# Tuning a nanobody against a DUF192 protein, mutation by mutation

The target is a DUF192 domain-containing protein from Roseibium aggregatum.

Target sequence: MAAGGEIPLPTEDLTIATEKGPQQFTVEVAATDEQKAKGLMFRERMALNQGMLFLFQAAGERYFWMKNTPLSLDIIFIDDRGSIISIAEGTTPYSETVIPSQGAAKYVLELLAGTSRRLGIKPGDQVQSSSIK

Starting nanobody, numbered sequentially along the chain: QVKLQQSGGGLVQPGGSLRLSCAASESIISKSVMGWYRQAPGNQRELVATITNAGITRYADSVKGRFTISRDNAKNTVYLQMNNLEPGDTAVYYCNLKRLIGKPEYIQYWGQGTQVTVSS

Predicted complex (target, then binder):
């Protein structure tokens, strides 16, 4: 482990209430601007039950991309009440195409591509974790 | 430094139409979101419409069906076609460019503003 200013991201349990019942994940939490800007860049492996939760101070229009991101992801935009607004499924690795939230999002959840379809995660579903208040 | 030069605007009767233009001094093809915002006196600046570099549009509910945002990448220009204008559309309209530098970080640039007045 290299010394310096790098600190591992905290993790927390996250549950999505879907039509197929609750779906459980362990997510890394990106809260600072630096953590969010890096996101899952350069990450080559992630388990099916893992993801990254991005925290913003207020709900707003969000614009995401896949720059420097080898994993194909489902990008899930979540409003200030924990409800899913929209999902960009199966995003193209490395793409610099801008992916808009299509609504005011306070949280963004990145999961491996295909997870939303496989588990029945849809707009309107409720997401709960200790960081989503 | 990107410059956004706006044109169009003016006085129009209710039910009328106007087209706003915004030319960017640099390419708008990559990693950018172009948009229009408006601000009436005493109010906060509010989103009217946005268009991504992939052509994905979003509209405020109050203008949906009446306004159309479009882009001409060859001219680095974004347009706002405003139809069936109402007095409530009276505001200064601002062009905006967001250029992504991270997730979700961006640098944004604003045009000089264009007055639109809708009155009988």
């Amino acid at each position: 482990m290299a010394a310096g200013g790098e600190i591992p991201l905290p993790t927390e349990d996250l549950t999505i209430a879907t039509e197929k019942g609750p779906q459980q994940f362990t997510v890394e939490v990106a809260a600072t601007d630096e953590q969010k800007a890096k996101g899952l860049m350069f990450r080559e492996r992630m388990a099916l039950n893992q993801g990254m939760l991005f925290l913003f101070q207020a709900a707003g229009e969000r614009y995401f991309w896949m720059k420097n991101t080898p994993l194909s992801l489902d990008i899930i935009f979540i409003d200030d009440r924990g409800s899913i607004i929209s999902i960009a499924e199966g995003t193209t690795p490395y793409s610099e195409t801008v992916i808009p939230s299509q609504g005011a999002a306070k949280y963004v959840l990145e999961l491996l591509a295909g997870t939303s379809r496989r588990l029945g995660i849809k707009p309107g579903d409720q997401v709960q974790s200790s960081s989503i208040k | 430094q990107v410059k956004l030069q706006q044109s169009g605007g003016g006085l129009v009767q209710p039910g009328g139409s106007l087209r706003l233009s915004c030319a960017a001094s640099e390419s708008i093809i990559s990693k950018s979101v172009m948009g229009w915002y408006r601000q009436a006196p005493g109010n906060q600046r509010e989103l009217v419409a946005t268009i991504t570099n992939a052509g994905i549009t979003r509209y405020a509910d109050s203008v949906k069906g009446r306004f159309t945002i479009s882009r001409d990448n060859a001219k680095n220009t974004v347009y706002l076609q405003m139809n069936n204008l109402e007095p409530g559309d009276t505001a200064v309209y601002y062009c905006n460019l967001k250029r992504l530098i991270g997730k979700p970080e961006y640098i944004q640039y604003w045009g000089q503003g264009t007055q639109v007045t809708v009155s009988s």

All the structures and binding effects here come from computation, not from measurement.

## Step 1: I56→S

The predicted effect of I56→S, in the binder's CDR2, is negative. Isoleucine rests against the target's P100, whereas the serine variant cannot be placed reliably on the target. Losing a hydrophobic partner for the proline ring may contribute, but there is no trustworthy structure to check that against.

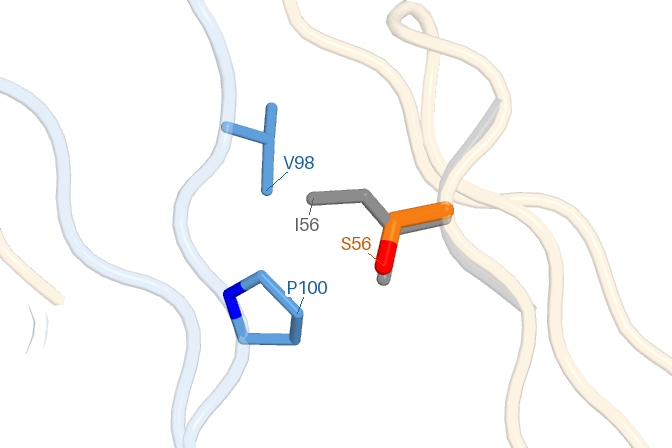
I56→S near target V98 and P100, with the old side chain in gray, the new one in orange and target residues in blue. Only one of the repeated predictions is pictured each time, with dashes for its possible hydrogen bonds; only those that persist from model to model count as bonds in the text.

## Step 2: I56→L

I56→L gives a poorer predicted binder, again with no dependable binding mode. Leucine matches isoleucine in size and greasiness but branches one carbon farther out, so hydrophobicity alone seems insufficient beside target P100. The starting design remains the parent sequence.

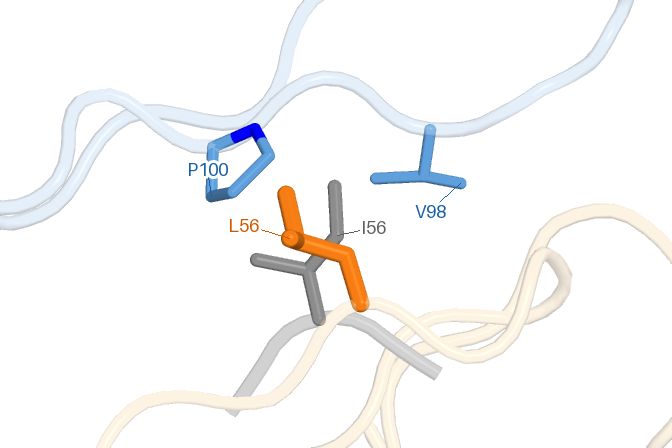
I56→L, shown with target V98 and P100.

## Step 3: S32→N/A54→G

Changing CDR1 and CDR2 together with S32→N/A54→G is predicted to be helpful. Binder S32 only grazes target V98, and N32 has no consistent partner. Position 54 brushes target T97 before and after, while binder K31 loses its contact with target W65.

These contacts do not explain the gain. Glycine might let CDR2 turn more comfortably, but neither mutation can be credited alone. Both enter the parent sequence.

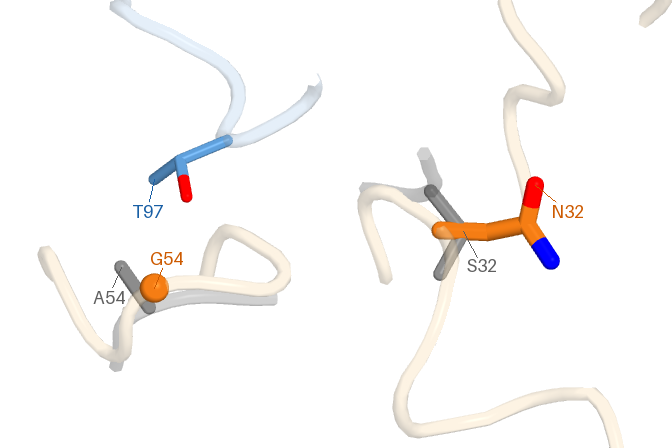
S32→N/A54→G, shown with target T97.

## Step 4: K103→N

K103→N, in CDR3, is predicted to be harmless but brings no advantage. The lysine forms a salt bridge with target E110 and lies against target F54, F64 and W65. Of these interactions, the shorter, neutral asparagine retains only the packing with F64.

Both residues, however, make a main-chain hydrogen bond with target A37 and another bond to the backbone of target W65. That suggests the backbone recognition matters more than the charge. The parent sequence keeps K103.

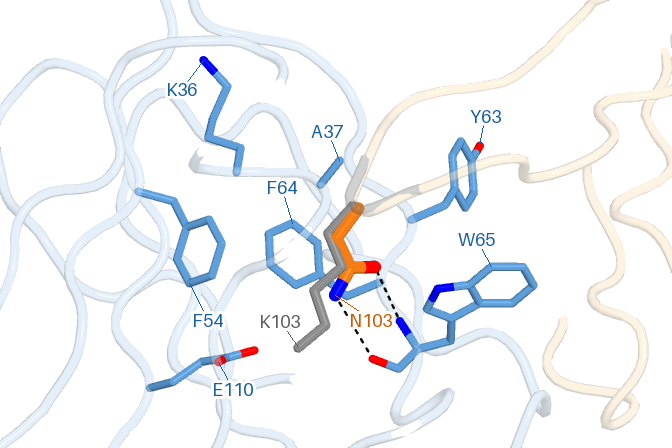
K103→N among target A37, F54, F64, W65 and E110.

## Step 5: N53→E/I56→L

The CDR2 pair N53→E/I56→L has a negative predicted effect. Binder N53 hydrogen-bonds to the backbone of target E96 and V98 and nestles against T97 and V98. Glutamate merely skims E96 and T97, perhaps because it lacks the amide's hydrogen-bond donor and brings a negative charge near an acidic residue.

L56 still meets target P100. Elsewhere, binder L47 and Y106 gain contacts with target E61 and Y63, respectively, while binder T52 and P104 lose theirs with target V98 and F64. The missing hydrogen bonds are a plausible cause, but I56→L was already unfavorable alone, so the blame may be shared.

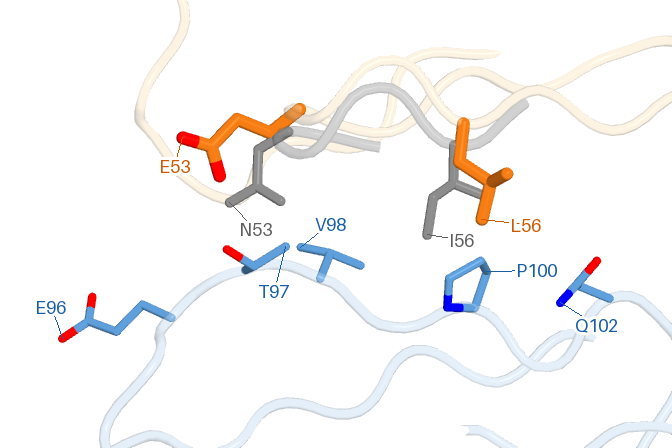
N53→E/I56→L beside target E96, T97, V98 and P100.

## Step 6: G54→L/E105→D

Combining G54→L/E105→D, in CDR2 and CDR3, makes a much poorer predicted binder. In the parent sequence, G54 lightly touches target T97, and E105 sits near the like-charged target D33. The variant yields no reliable complex. Leucine adds bulk and aspartate keeps the negative charge, but this step cannot separate their effects.

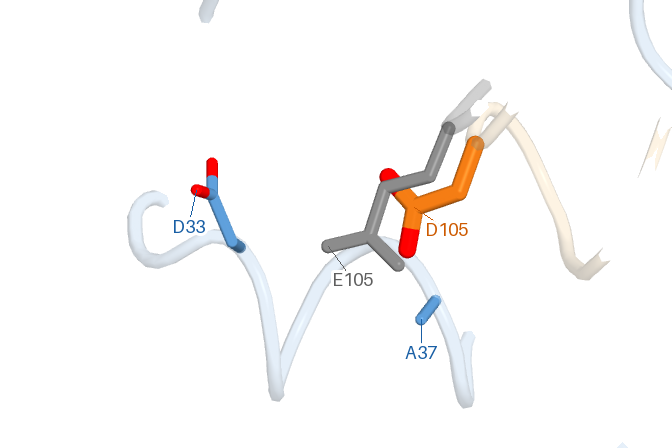
The E105→D mutation, shown with target D33 and A37.

## Step 7: E105→L

With E105→L in CDR3, the nanobody is a better predicted binder. Where glutamate put its charge close to target D33, leucine settles against D33 and A37 on a target helix. The likely benefit is twofold: repulsion disappears, and a nonpolar side chain covers the helix surface. L105 joins the parent sequence.

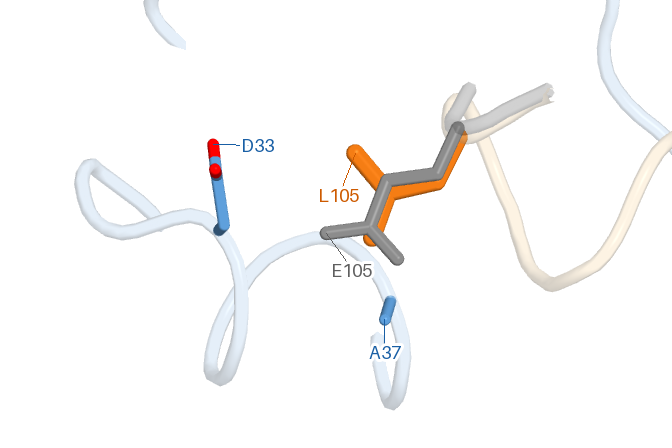
E105→L next to target D33 and A37.

## Step 8: G54→L

On its own, G54→L is predicted to be very harmful. Leucine makes fuller contact with target T97 than glycine does, yet over in CDR3, binder K103 loses its hydrogen bond to the backbone of target W65.

A bulky residue may strain the CDR2 turn or shift how the nanobody sits, outweighing any local packing. This mutation could also account for much of the loss in step 6.

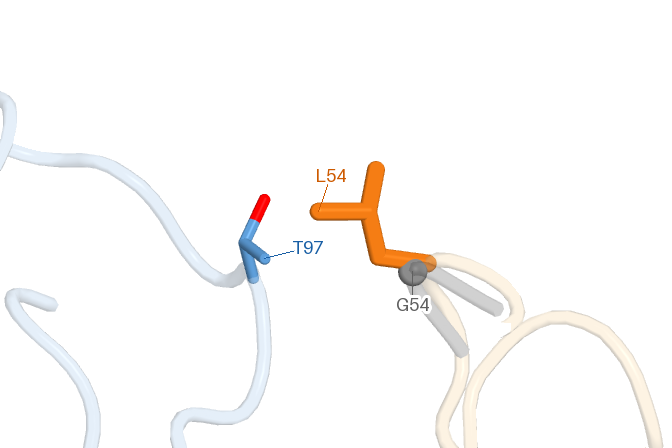
G54→L beside target T97.

## Step 9: N53→L

For N53→L in CDR2, the predicted effect is strongly negative. Leucine is roughly the size of asparagine, but its side chain cannot hydrogen-bond. The links to the backbone of target E96 and V98 vanish, and L53 finds no lasting contact in their place. Binder R58 newly reaches target G103, which evidently does not compensate.

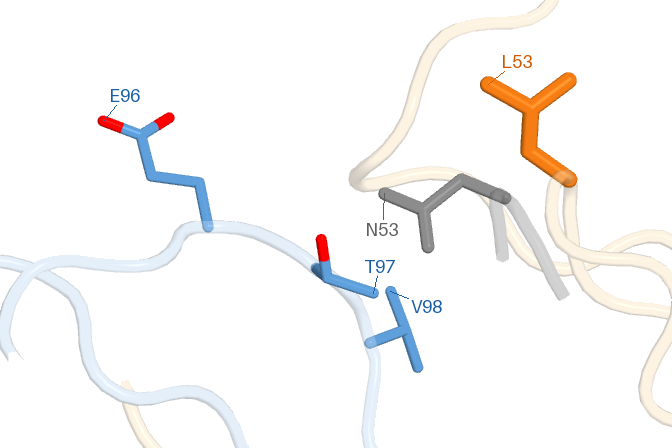
N53→L, shown with target E96, T97 and V98.

## Step 10: G102→N

G102→N, in CDR3, produces a poorer predicted binder. Glycine only brushes target A37 and W65, while asparagine sits against A37, and binder K103 gains contact with target F54.

Other interactions suffer: binder L100 leaves target V98, L105 leaves target A37, and K103 loses its bond to the target W65 backbone. A side chain here probably disturbs the loop's fit, and the parent sequence keeps its glycine.

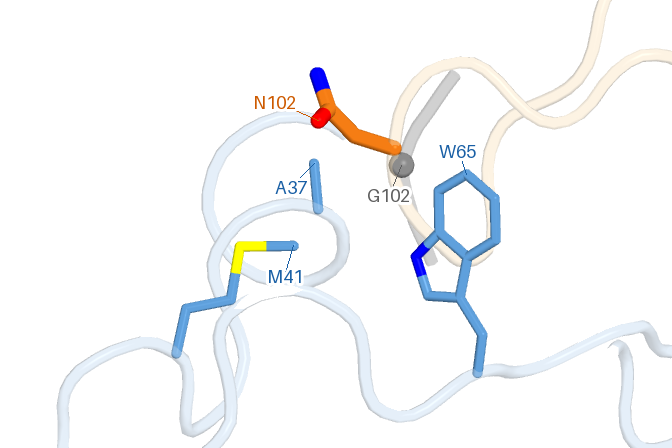
G102→N near target A37, M41 and W65.

## Step 11: Y106→P

Farther along CDR3, Y106→P is predicted to be harmful. The tyrosine leans on target Y63, a contact that proline does not maintain. Binder P104 gains contact with target A37 as L105 loses it, and binder K103 again gives up its bond to the target W65 backbone. Both the missing aromatic ring and proline's restricted backbone could contribute.

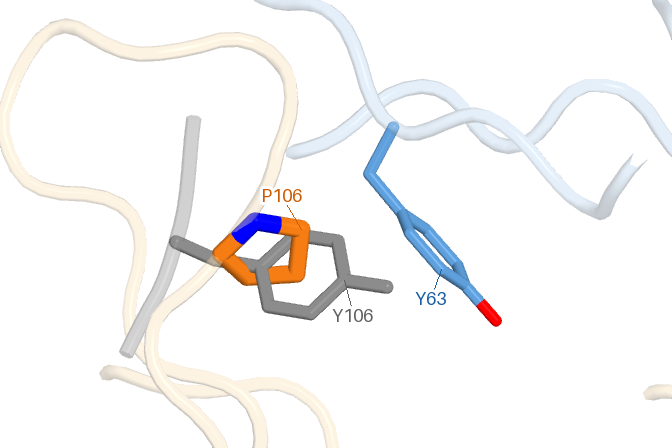
Y106→P, shown with target Y63.

## Step 12: N53→W

The predicted effect of N53→W in CDR2 is negative. Despite its large surface, tryptophan finds no stable partner, and the bonds to the backbone of target E96 and V98 are gone. Binder K31 and K103 pick up target W65 and F54, respectively, but K103 loses its W65 backbone bond, and binder L105 comes away from target D33 and A37.

Acidic, aliphatic and aromatic replacements all lose the contacts of N53, which points to a need for its compact amide.

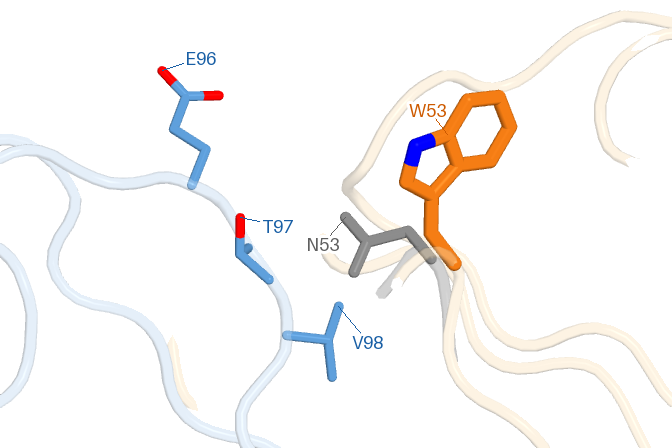
N53→W beside target E96, T97 and V98.

## Step 13: T52→F

T52→F, also in CDR2, results in a far poorer predicted binder. Threonine tucks against target V98 and P100, and with phenylalanine no credible placement emerges. The ring is probably too large for that space, though no clash can be confirmed.

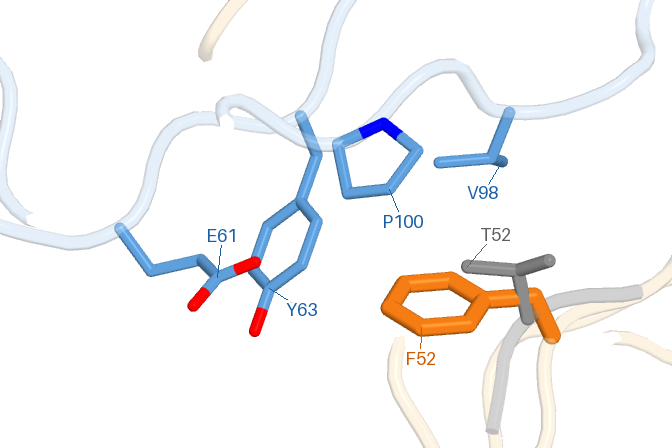
T52→F among target E61, Y63, V98 and P100.

## Step 14: P104→S

P104→S in CDR3 has a positive predicted effect. Proline lies against target K36, F56 and F64. Serine instead hydrogen-bonds to the K36 backbone and touches target F54 and F64.

Its neighbors adjust too. Binder L100 reaches target F64, the backbone of binder G102 bonds to target W65, and binder K103 trades packing against target W65 for G39. Unlike proline, serine can donate hydrogen bonds and leaves the backbone freer, which may let the loop seat more closely. S104 is carried into the parent sequence.

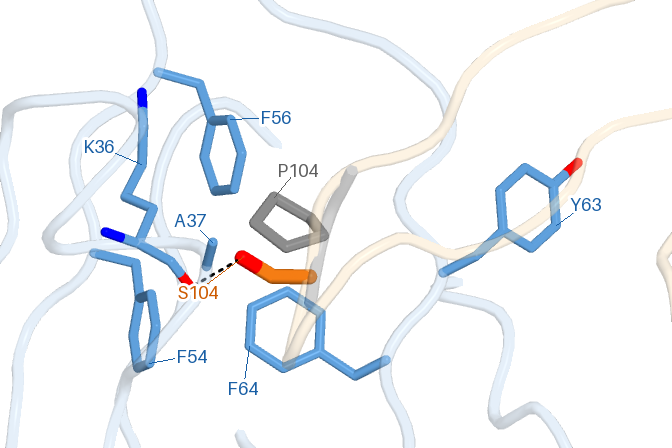
P104→S among target K36, F54, F56 and F64.

## Step 15: L100→V

The predicted effect of L100→V in CDR3 is about neutral. Leucine spans target Y63, F64, W65 and V98, while the shorter valine keeps only W65 and V98. Binder K103 also loses contact with target F64. The surviving hydrophobic contacts are apparently sufficient, but with no gain, L100 stays.

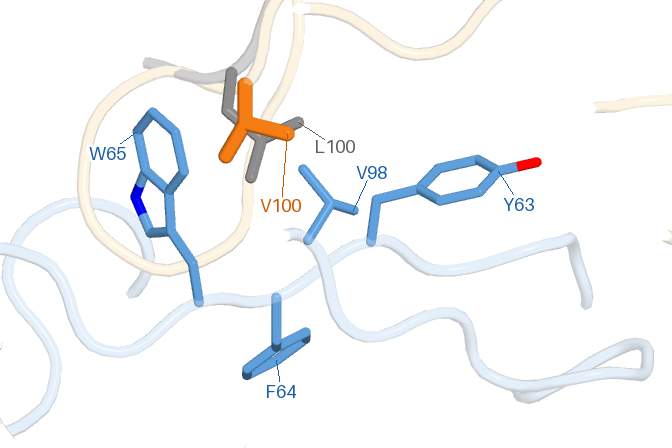
L100→V, shown with target Y63, F64, W65 and V98.

## The resulting design: S32→N/A54→G/P104→S/E105→L

The best design overall is the one from step 14. It is a far better predicted binder than the start, and its interface is modelled with confidence.

Final sequence: QVKLQQSGGGLVQPGGSLRLSCAASESIISKNVMGWYRQAPGNQRELVATITNGGITRYADSVKGRFTISRDNAKNTVYLQMNNLEPGDTAVYYCNLKRLIGKSLYIQYWGQGTQVTVSS

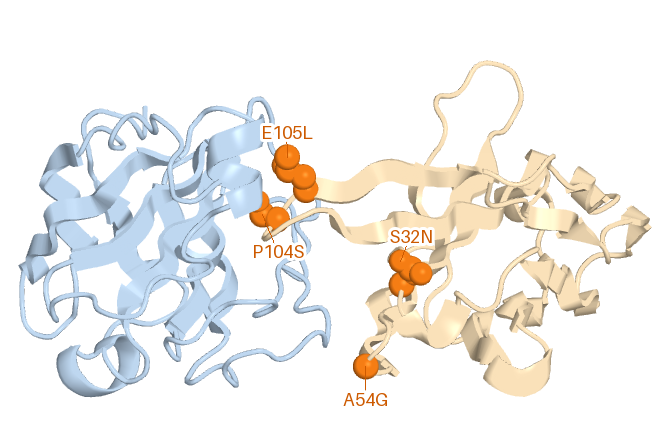
The final complex, with the target in pale blue, the binder in pale orange and the side chains that differ from the start as orange spheres.

## What this target wants from a binder

Along the target's E96–P100 loop, the predictions favor a compact CDR2: a small T52, an N53 amide that bonds to the target backbone, little bulk at 54, and isoleucine at 56. Binder R58 forms a salt bridge with target E61, and binder V33 and K98 contact target Y63, although none of these positions was varied.

In CDR3, they favor a loop that hydrogen-bonds to target K36, A37 and W65, using G102, lysine or asparagine at 103, and serine at 104. Around these belong leucine or valine at 100, a neutral hydrophobic residue at 105 facing target D33, and tyrosine at 106 against target Y63.

The predictions argue against bulk at binder positions 52 and 54, replacing N53, I56 or G102, an acid at 105, and proline at 104 or 106. Extra local packing is not expected to pay when it costs hydrogen bonds to the target's backbone.